Designing a minibinder against Chryseolinea hemoglobin

The target is hemoglobin from Chryseolinea: MKVNVFSRIPMENKHAYEILAEVVPHMKERPGMYFHPVNFNNLRLYMEGFITGLAWGPGEEGNREISRWLGKKVQRGSNVIWTAHVLALANDDEQKAWDLLFHYLEEFLKEKGNPPSKE

The starting binder is: SEDEMMEALEEAQRLLEELEEMLENGEDNEEVRKLYLVLQGIINAFLYAIRRLERESGDDDDDDDFFAEAEDQ

The predicted pose of the binder on its target:
């Protein structure tokens, strides 16, 4: 209920992957409805917060899982969060980083596109 | 519980309003702007999670409500 909400929702969200997959296309198409002004730095901060707010499970943190996945995906270990890793992969080109962020996030979701069955 | 989640959401929204006020009052620095954006993402995720869980858990607003209240259309 207090600050603990930021690290964990009281109810476990079995549909974190599905929610993220539903929102990503809308954020990609209409980013100004989610954050302002529209630029890469704001995109990454908003997305990091959104993923943090989804309840991935006890002891699970989605940004960390994506970061681990990305490091393996590009065969290039990194000790920074996946969104910063994406900017580095784009050689600090913010437009390229924007495109890569959505590309890798979509790839991550496709590889996880077999979410737990509804119960 | 949903009550606890709703209280957390209200607290997060109050924090967001406080950050907005800081930005308006010239306390606009990089850290405040970062927290504002991150918190906006967190709040929106809470809203999606609450609505999704209610629809999927059968918490009265799912297909059961549809069959119990909604007319066949």
């Amino acid at each position: 209920m207090k600050v603990n909400v930021f690290s964990r929702i009281p109810m476990e969200n079995k549909h974190a992957y599905e929610i993220l997959a539903e929102v990503v296309p809308h954020m990609k198409e209409r980013p100004g409805m989610y954050f302002h002004p529209v630029n890469f730095n704001n995109l990454r901060l908003y997305m990091e917060g959104f993923i943090t707010g989804l309840a991935w499970g006890p002891g699970e943190e989605g940004n960390r899982e994506i970061s681990r996945w990305l490091g393996k995906k590009v065969q290039r270990g990194s000790n920074v969060i996946w969104t910063a890793h994406v900017l580095a992969l784009a050689n600090d080109d913010e437009q390229k980083a924007w495109d890569l962020l959505f590309h890798y996030l979509e790839e991550f979701l496709k590889e996880k596109g077999n979410p737990p069955s509804k119960e | 519980s949903e009550d606890e989640m709703m209280e957390a959401l209200e607290e997060a929204q109050r924090l967001l309003e406080e950050l907005e006020e800081m930005l308006e009052n010239g306390e606009d620095n990089e850290e405040v702007r970062k927290l504002y954006l991150v918190l906006q993402g967190i709040i929106n995720a809470f809203l999606y999670a609450i609505r999704r869980l209610e629809r999927e858990s059968g918490d009265d607003d799912d297909d059961d409500d549809f069959f119990a209240e909604a007319e066949d259309q």

All structures and binding outcomes described here are computed predictions, with no measurements behind them.

What does R52F do to the starting binder? Predicted affinity stays about the same, so the starting design remains the parent, the best design so far. Binder Arg52, in helix 2, rests against target His15 and Ile19 and forms a salt bridge with Glu18. Phenylalanine touches all three but cannot pair charges. Binder Arg55 gains a salt bridge to target Glu22, which may offset the loss.

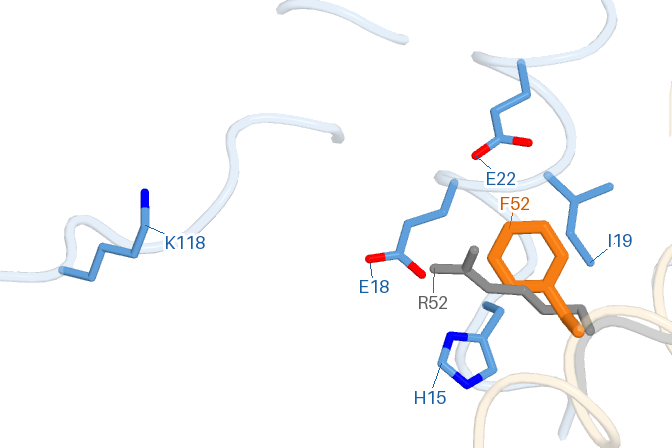
R52F beside target His15, Glu18, Ile19 and Glu22, with the old side chain gray, the new one orange and target residues blue. The close-ups each come from a single predicted structure, whose polar contacts are dashed; the text counts only contacts that most of the models share.

How does G41I/I42H fare? This candidate is predicted to bind far more weakly and is dropped. In the parent's helix 2, Gly41 grazes target Tyr46, Gly49 and Phe50, while binder Ile42 lies against target Phe6, Gly49 and Gly53. The mutant cannot be placed reliably on the target. Crowding at binder position 41 or a polar ring at 42 could each be responsible.

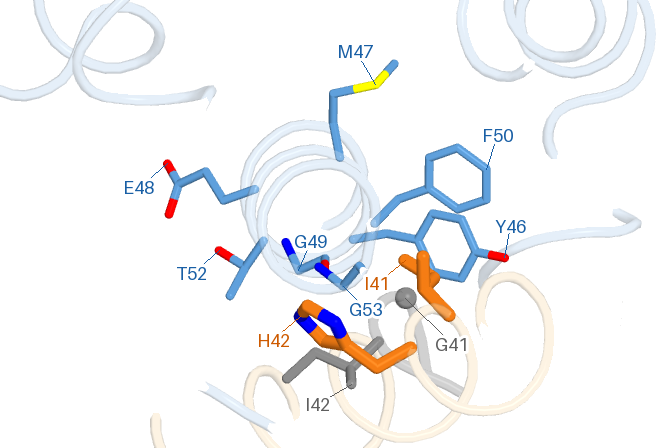
G41I/I42H laid onto the parent's pose, near target Tyr46, Gly49, Phe50 and Gly53.

What about G41Y? It is expected to reduce affinity sharply, and the parent stays. Binder Gly41 lightly touches target Tyr46, Gly49 and Phe50, whereas the tyrosine mutant has no dependable binding arrangement. Both candidates that enlarge this residue fare alike, suggesting that glycine lets the helices approach too closely for a bulky side chain to fit.

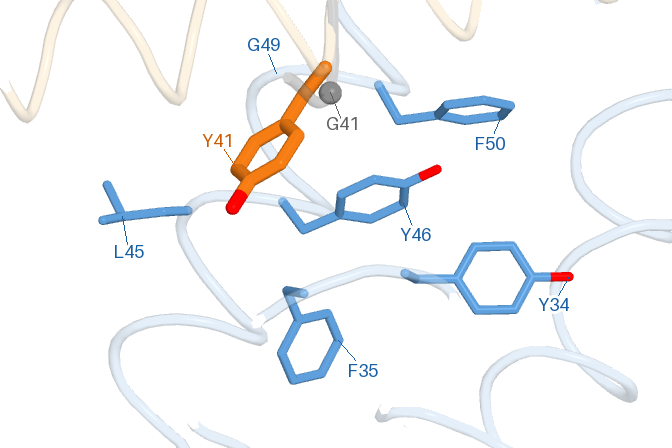
G41Y with target Tyr34, Phe35, Leu45, Tyr46, Gly49 and Phe50.

What follows from L37T/Y48L? The pair is expected to enhance affinity, and this candidate becomes the parent. In helix 2, binder Thr37 keeps leucine's contacts with target Asn42 and Leu45 and adds Tyr46. Binder Leu48 retains tyrosine's contacts with target Ile19 and Phe50 but loses Val23. The binder shifts, so the smaller side chains may let it settle better, though neither mutation can be credited separately.

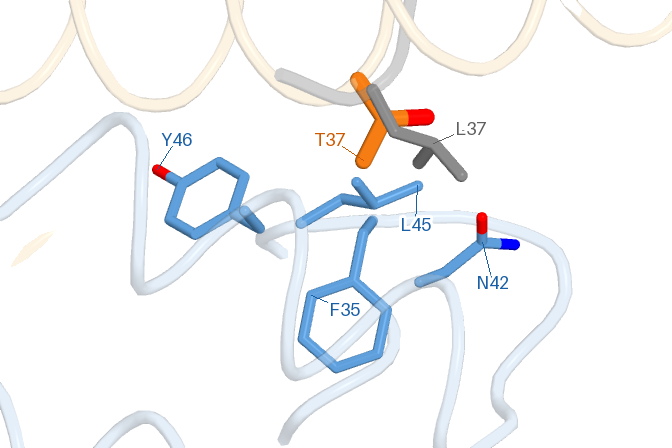
L37T with target Phe35, Asn42, Leu45 and Tyr46.

Does M5R alter binding? The prediction hardly moves, and the mutation is not kept. Binder Met5, in helix 1, leans on target Met11, and arginine does the same. The hydrocarbon portion of its long side chain may stand in for methionine.

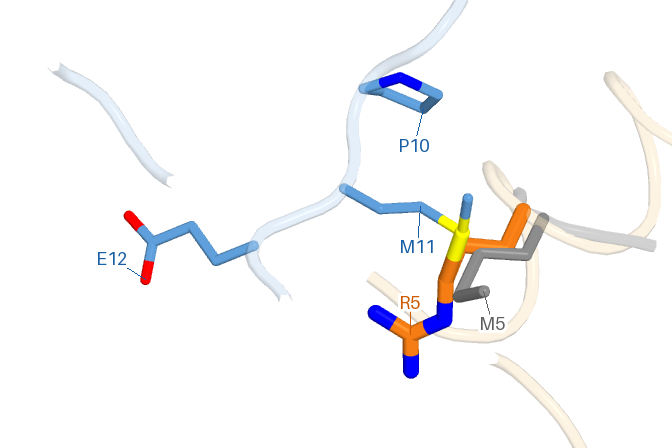
M5R near target Pro10, Met11 and Glu12.

How does the binder respond to N44A/R52P? It is predicted to bind more weakly, so the parent is retained. Binder Ala44 still touches target Phe50 but lacks asparagine's hydrogen bond to Tyr46. Binder Pro52 gives up arginine's packing against target His15 and Ile19 and its salt bridges, which in this parent reach both Glu18 and Glu22. The binder shifts, and its Glu56 loses a hydrogen bond and packing with target His15. This comparison cannot divide the cost between the mutations.

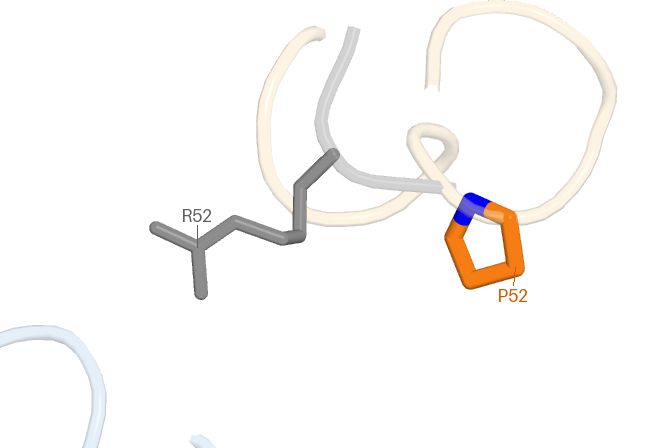
R52P with the old binder laid onto the new pose and no target residue near enough to draw.

What does N44A do alone? Expected affinity is essentially unchanged, and the parent keeps Asn44. The hydrogen bond to target Tyr46 again disappears, while contact with Phe50 survives a shift in pose. That bond seems dispensable, perhaps because it only replaces bonds to water, which points to proline as the likelier problem in the preceding pair.

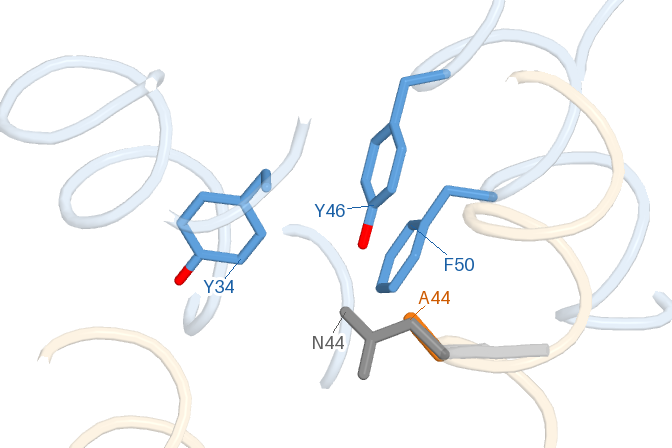
N44A with target Tyr34, Tyr46 and Phe50.

What comes of reversing two charges with E4R/E56R? Modelled binding is comparable, and neither mutation is adopted. Binder residue 4, in helix 1, trades a glancing contact with target Pro10 for one with Trp56. Binder Glu56, in helix 2, forms a salt bridge with target Lys14 and both packs against and hydrogen-bonds to His15, whereas arginine only brushes His15. These interactions may contribute little overall.

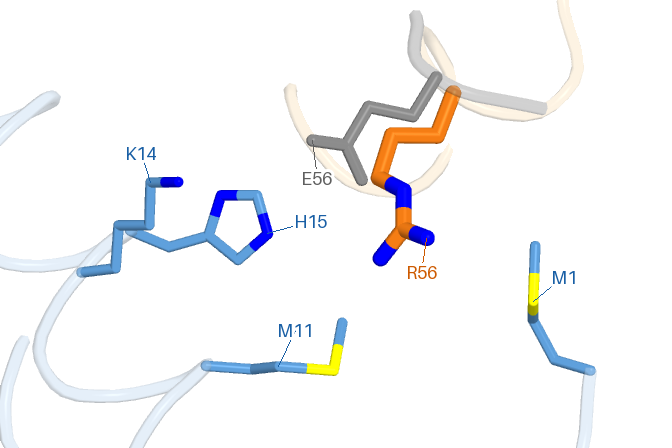
E56R with target Met1, Met11, Lys14 and His15.

Does L23I/E71F make a difference? No appreciable change in affinity is predicted, and the parent stands. Binder residue 23, in helix 1, has no lasting target contact as either leucine or isoleucine. In helix 3, binder Glu71 skims target His26, and phenylalanine finds no consistent partner. A larger hydrophobic group presumably offers little without a surface to cover.

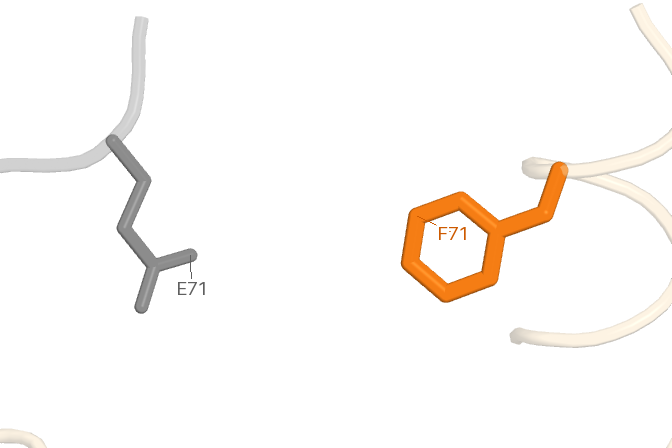
E71F with the old binder laid onto the new pose and no target residue within drawing distance.

What is the effect of K34I/E69L? The candidate is expected to bind about as well as the parent and is set aside. Binder Lys34, in helix 2, meets target Leu45, as does isoleucine, suggesting that this contact uses side-chain carbons and needs no charge. Binder residue 69, in helix 3, makes no stable contact in either form.

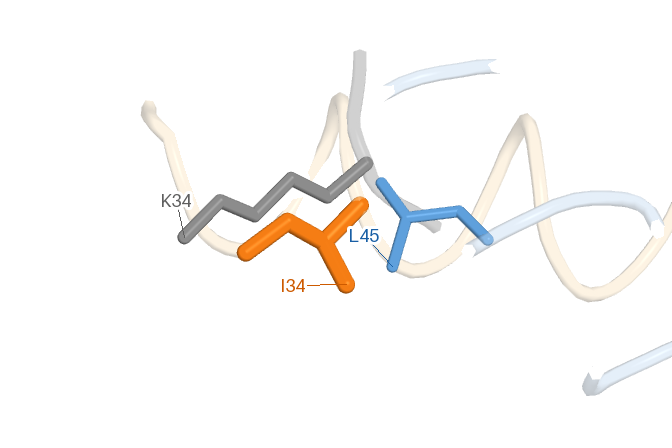
K34I beside target Leu45.

What happens with M5R/Q40A? Weaker binding is predicted, and both mutations are discarded. The pose shifts, and binder residue 5 exchanges its packing against target Met11 for a faint touch on Pro10. Binder residue 40, in helix 2, still contacts target Tyr46, although alanine offers less surface than glutamine. Since M5R alone is neutral in this parent, the loss probably comes from Q40A or from the combination.

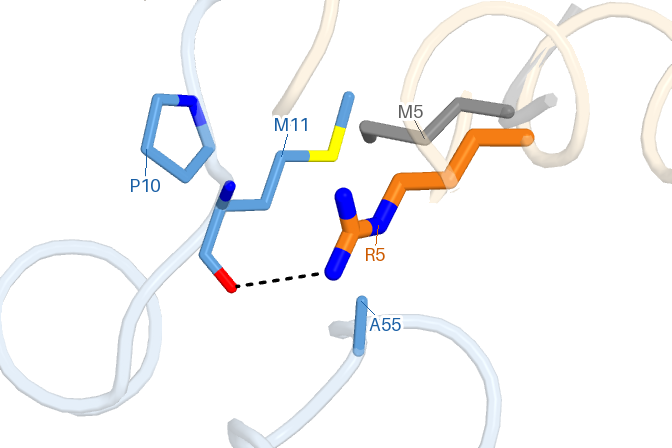
M5R with the old binder laid onto the new pose, near target Pro10, Met11 and Ala55.

How do the larger side chains of A8Q/V38Y perform? They leave predicted affinity about level and are not carried forward. Binder Ala8, in helix 1, grazes target Val5, while glutamine grazes Phe6, Arg8 and Ile9. In helix 2, binder Tyr38 swaps valine's contact with target Leu45 for packing against Glu48 and Gly49 and a hydrogen bond to Thr52. The new interactions may simply balance the one surrendered.

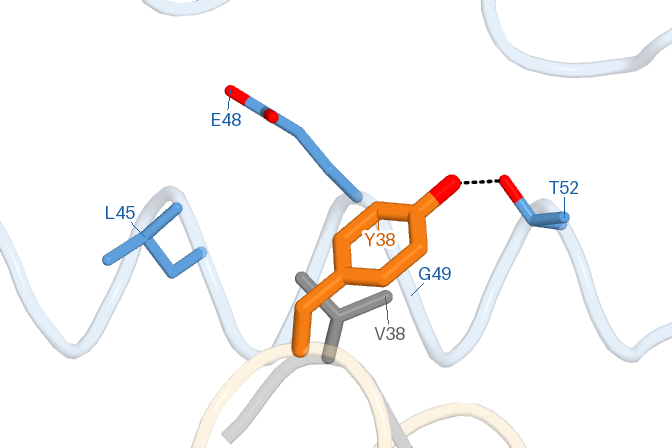
V38Y with target Leu45, Glu48, Gly49 and Thr52.

What does R52P do by itself? It is expected to reduce affinity greatly and is rejected. Binder Arg52's contacts with target His15 and Ile19 vanish, along with its salt bridges to Glu18 and Glu22. The binder takes a different pose, in which proline has no steady partner. Because phenylalanine is tolerated here in the starting design, lost charge is unlikely to be the whole cause. Proline lacks a backbone amide hydrogen and may distort helix 2 as well as removing packing. The contacts do not explain why the penalty is smaller alongside N44A.

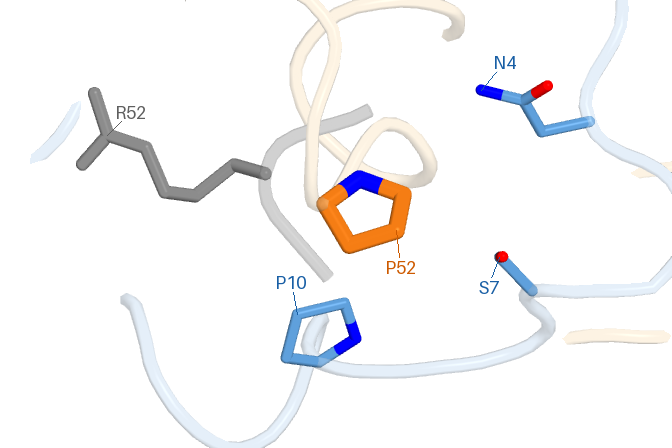
R52P with the old binder laid onto the new pose, near target Asn4, Ser7 and Pro10.

Does D72L matter? Computed binding is much the same, so the parent is unchanged. Binder Asp72 has a marginal contact with target Met33, and leucine makes no persistent one. Like the earlier mutations in helix 3, this suggests that the segment contributes little to the interface.

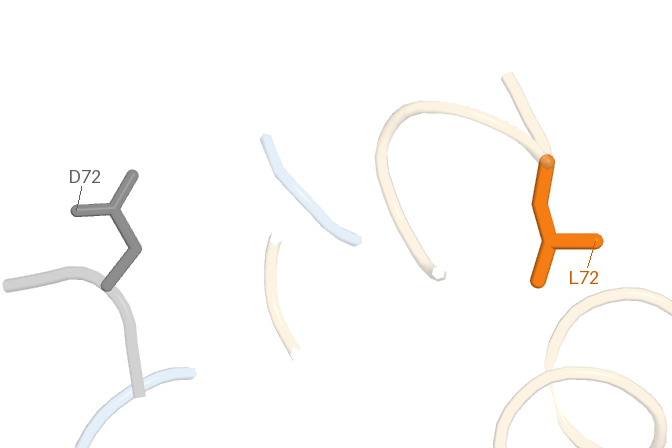
D72L with the old binder laid onto the new pose and no target residue close enough to show.

Where does A45G/F46L lead? This candidate is predicted to bind more tightly and becomes the parent. In helix 2, binder Ala45 presses against target Phe50, Gly53 and Leu54, which glycine only brushes. Binder Leu46 keeps phenylalanine's contact with target Gly53 and exchanges Ile9 for Trp56. As the pose shifts, binder Ala8 also meets target Trp56, and binder Ile42 loses target Phe6 but gains a backbone-to-backbone hydrogen bond with Gly49. Less bulk may allow a closer fit over the target's glycines, although the two mutations' contributions are not separated.

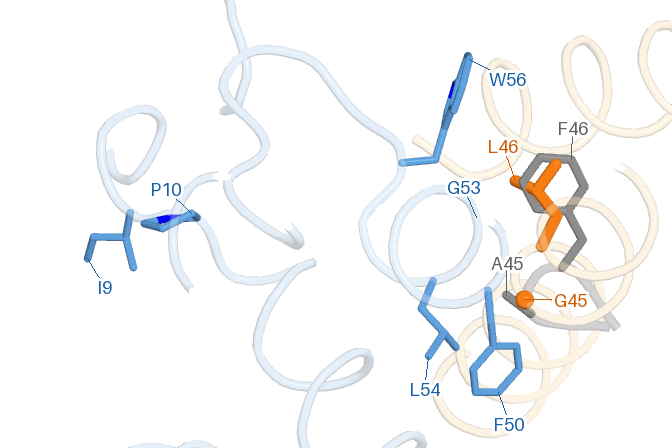
A45G/F46L with target Ile9, Phe50, Gly53, Leu54 and Trp56.

And what does M5R do in this parent? Here it is expected to enhance affinity, and it is kept. Binder Met5 now lies against target Trp56, and arginine preserves that contact. Its positive guanidinium group can interact favorably with an aromatic ring, which could explain why the mutation helps beside Trp56 but is neutral beside target Met11. The contacts alone do not establish that mechanism.

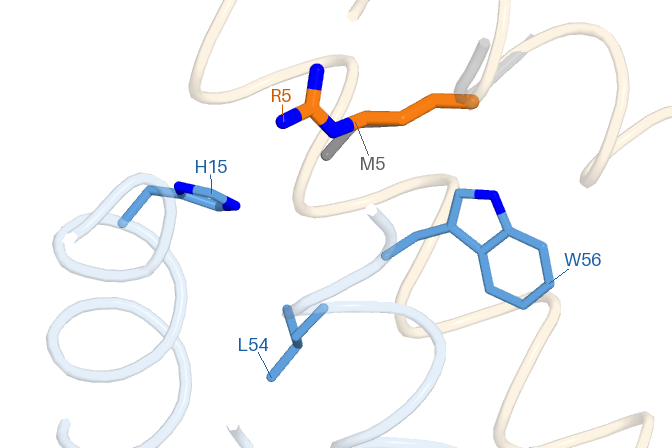
M5R with target His15, Leu54 and Trp56.

The best design overall carries M5R/L37T/A45G/F46L/Y48L, has a confidently modelled interface and is predicted to bind far more tightly than the starting binder. Its sequence is: SEDERMEALEEAQRLLEELEEMLENGEDNEEVRKLYTVLQGIINGLLLAIRRLERESGDDDDDDDFFAEAEDQ

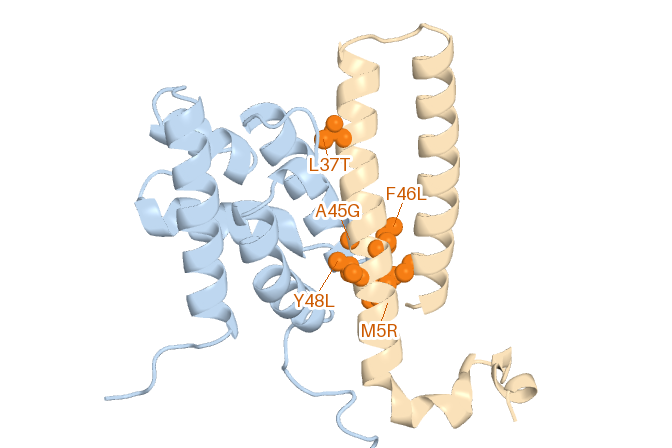
The whole final complex, with the target pale blue, the binder pale orange and side chains that differ from the start as orange spheres.

What does this target want from a binder? The predictions favor a helix lying close along target Leu45, Tyr46, Gly49, Phe50 and Gly53, with glycine at binder positions 41 and 45. Around these, the binder uses medium-sized aliphatic side chains: Ile42 against target Gly49, Leu46 against target Gly53 and Trp56, and Leu48 against target Ile19 and Phe50. Binder Thr37 and Gln40 add polar side chains that rest on target Tyr46. The support for binder Thr37 with Leu48, and Gly45 with Leu46, comes only from those pairs.

Beyond that core, the predictions favor binder Arg5 when it faces target Trp56, and a large side chain at binder position 52 to cover target Ile19, with arginine also pairing with target Glu18 and Glu22. They argue against bulk at binder position 41 and proline at 52, and less certainly against I42H and Q40A. The substitutions tried at binder positions 34, 38, 44 and 56 and in helix 3 bring no predicted gain.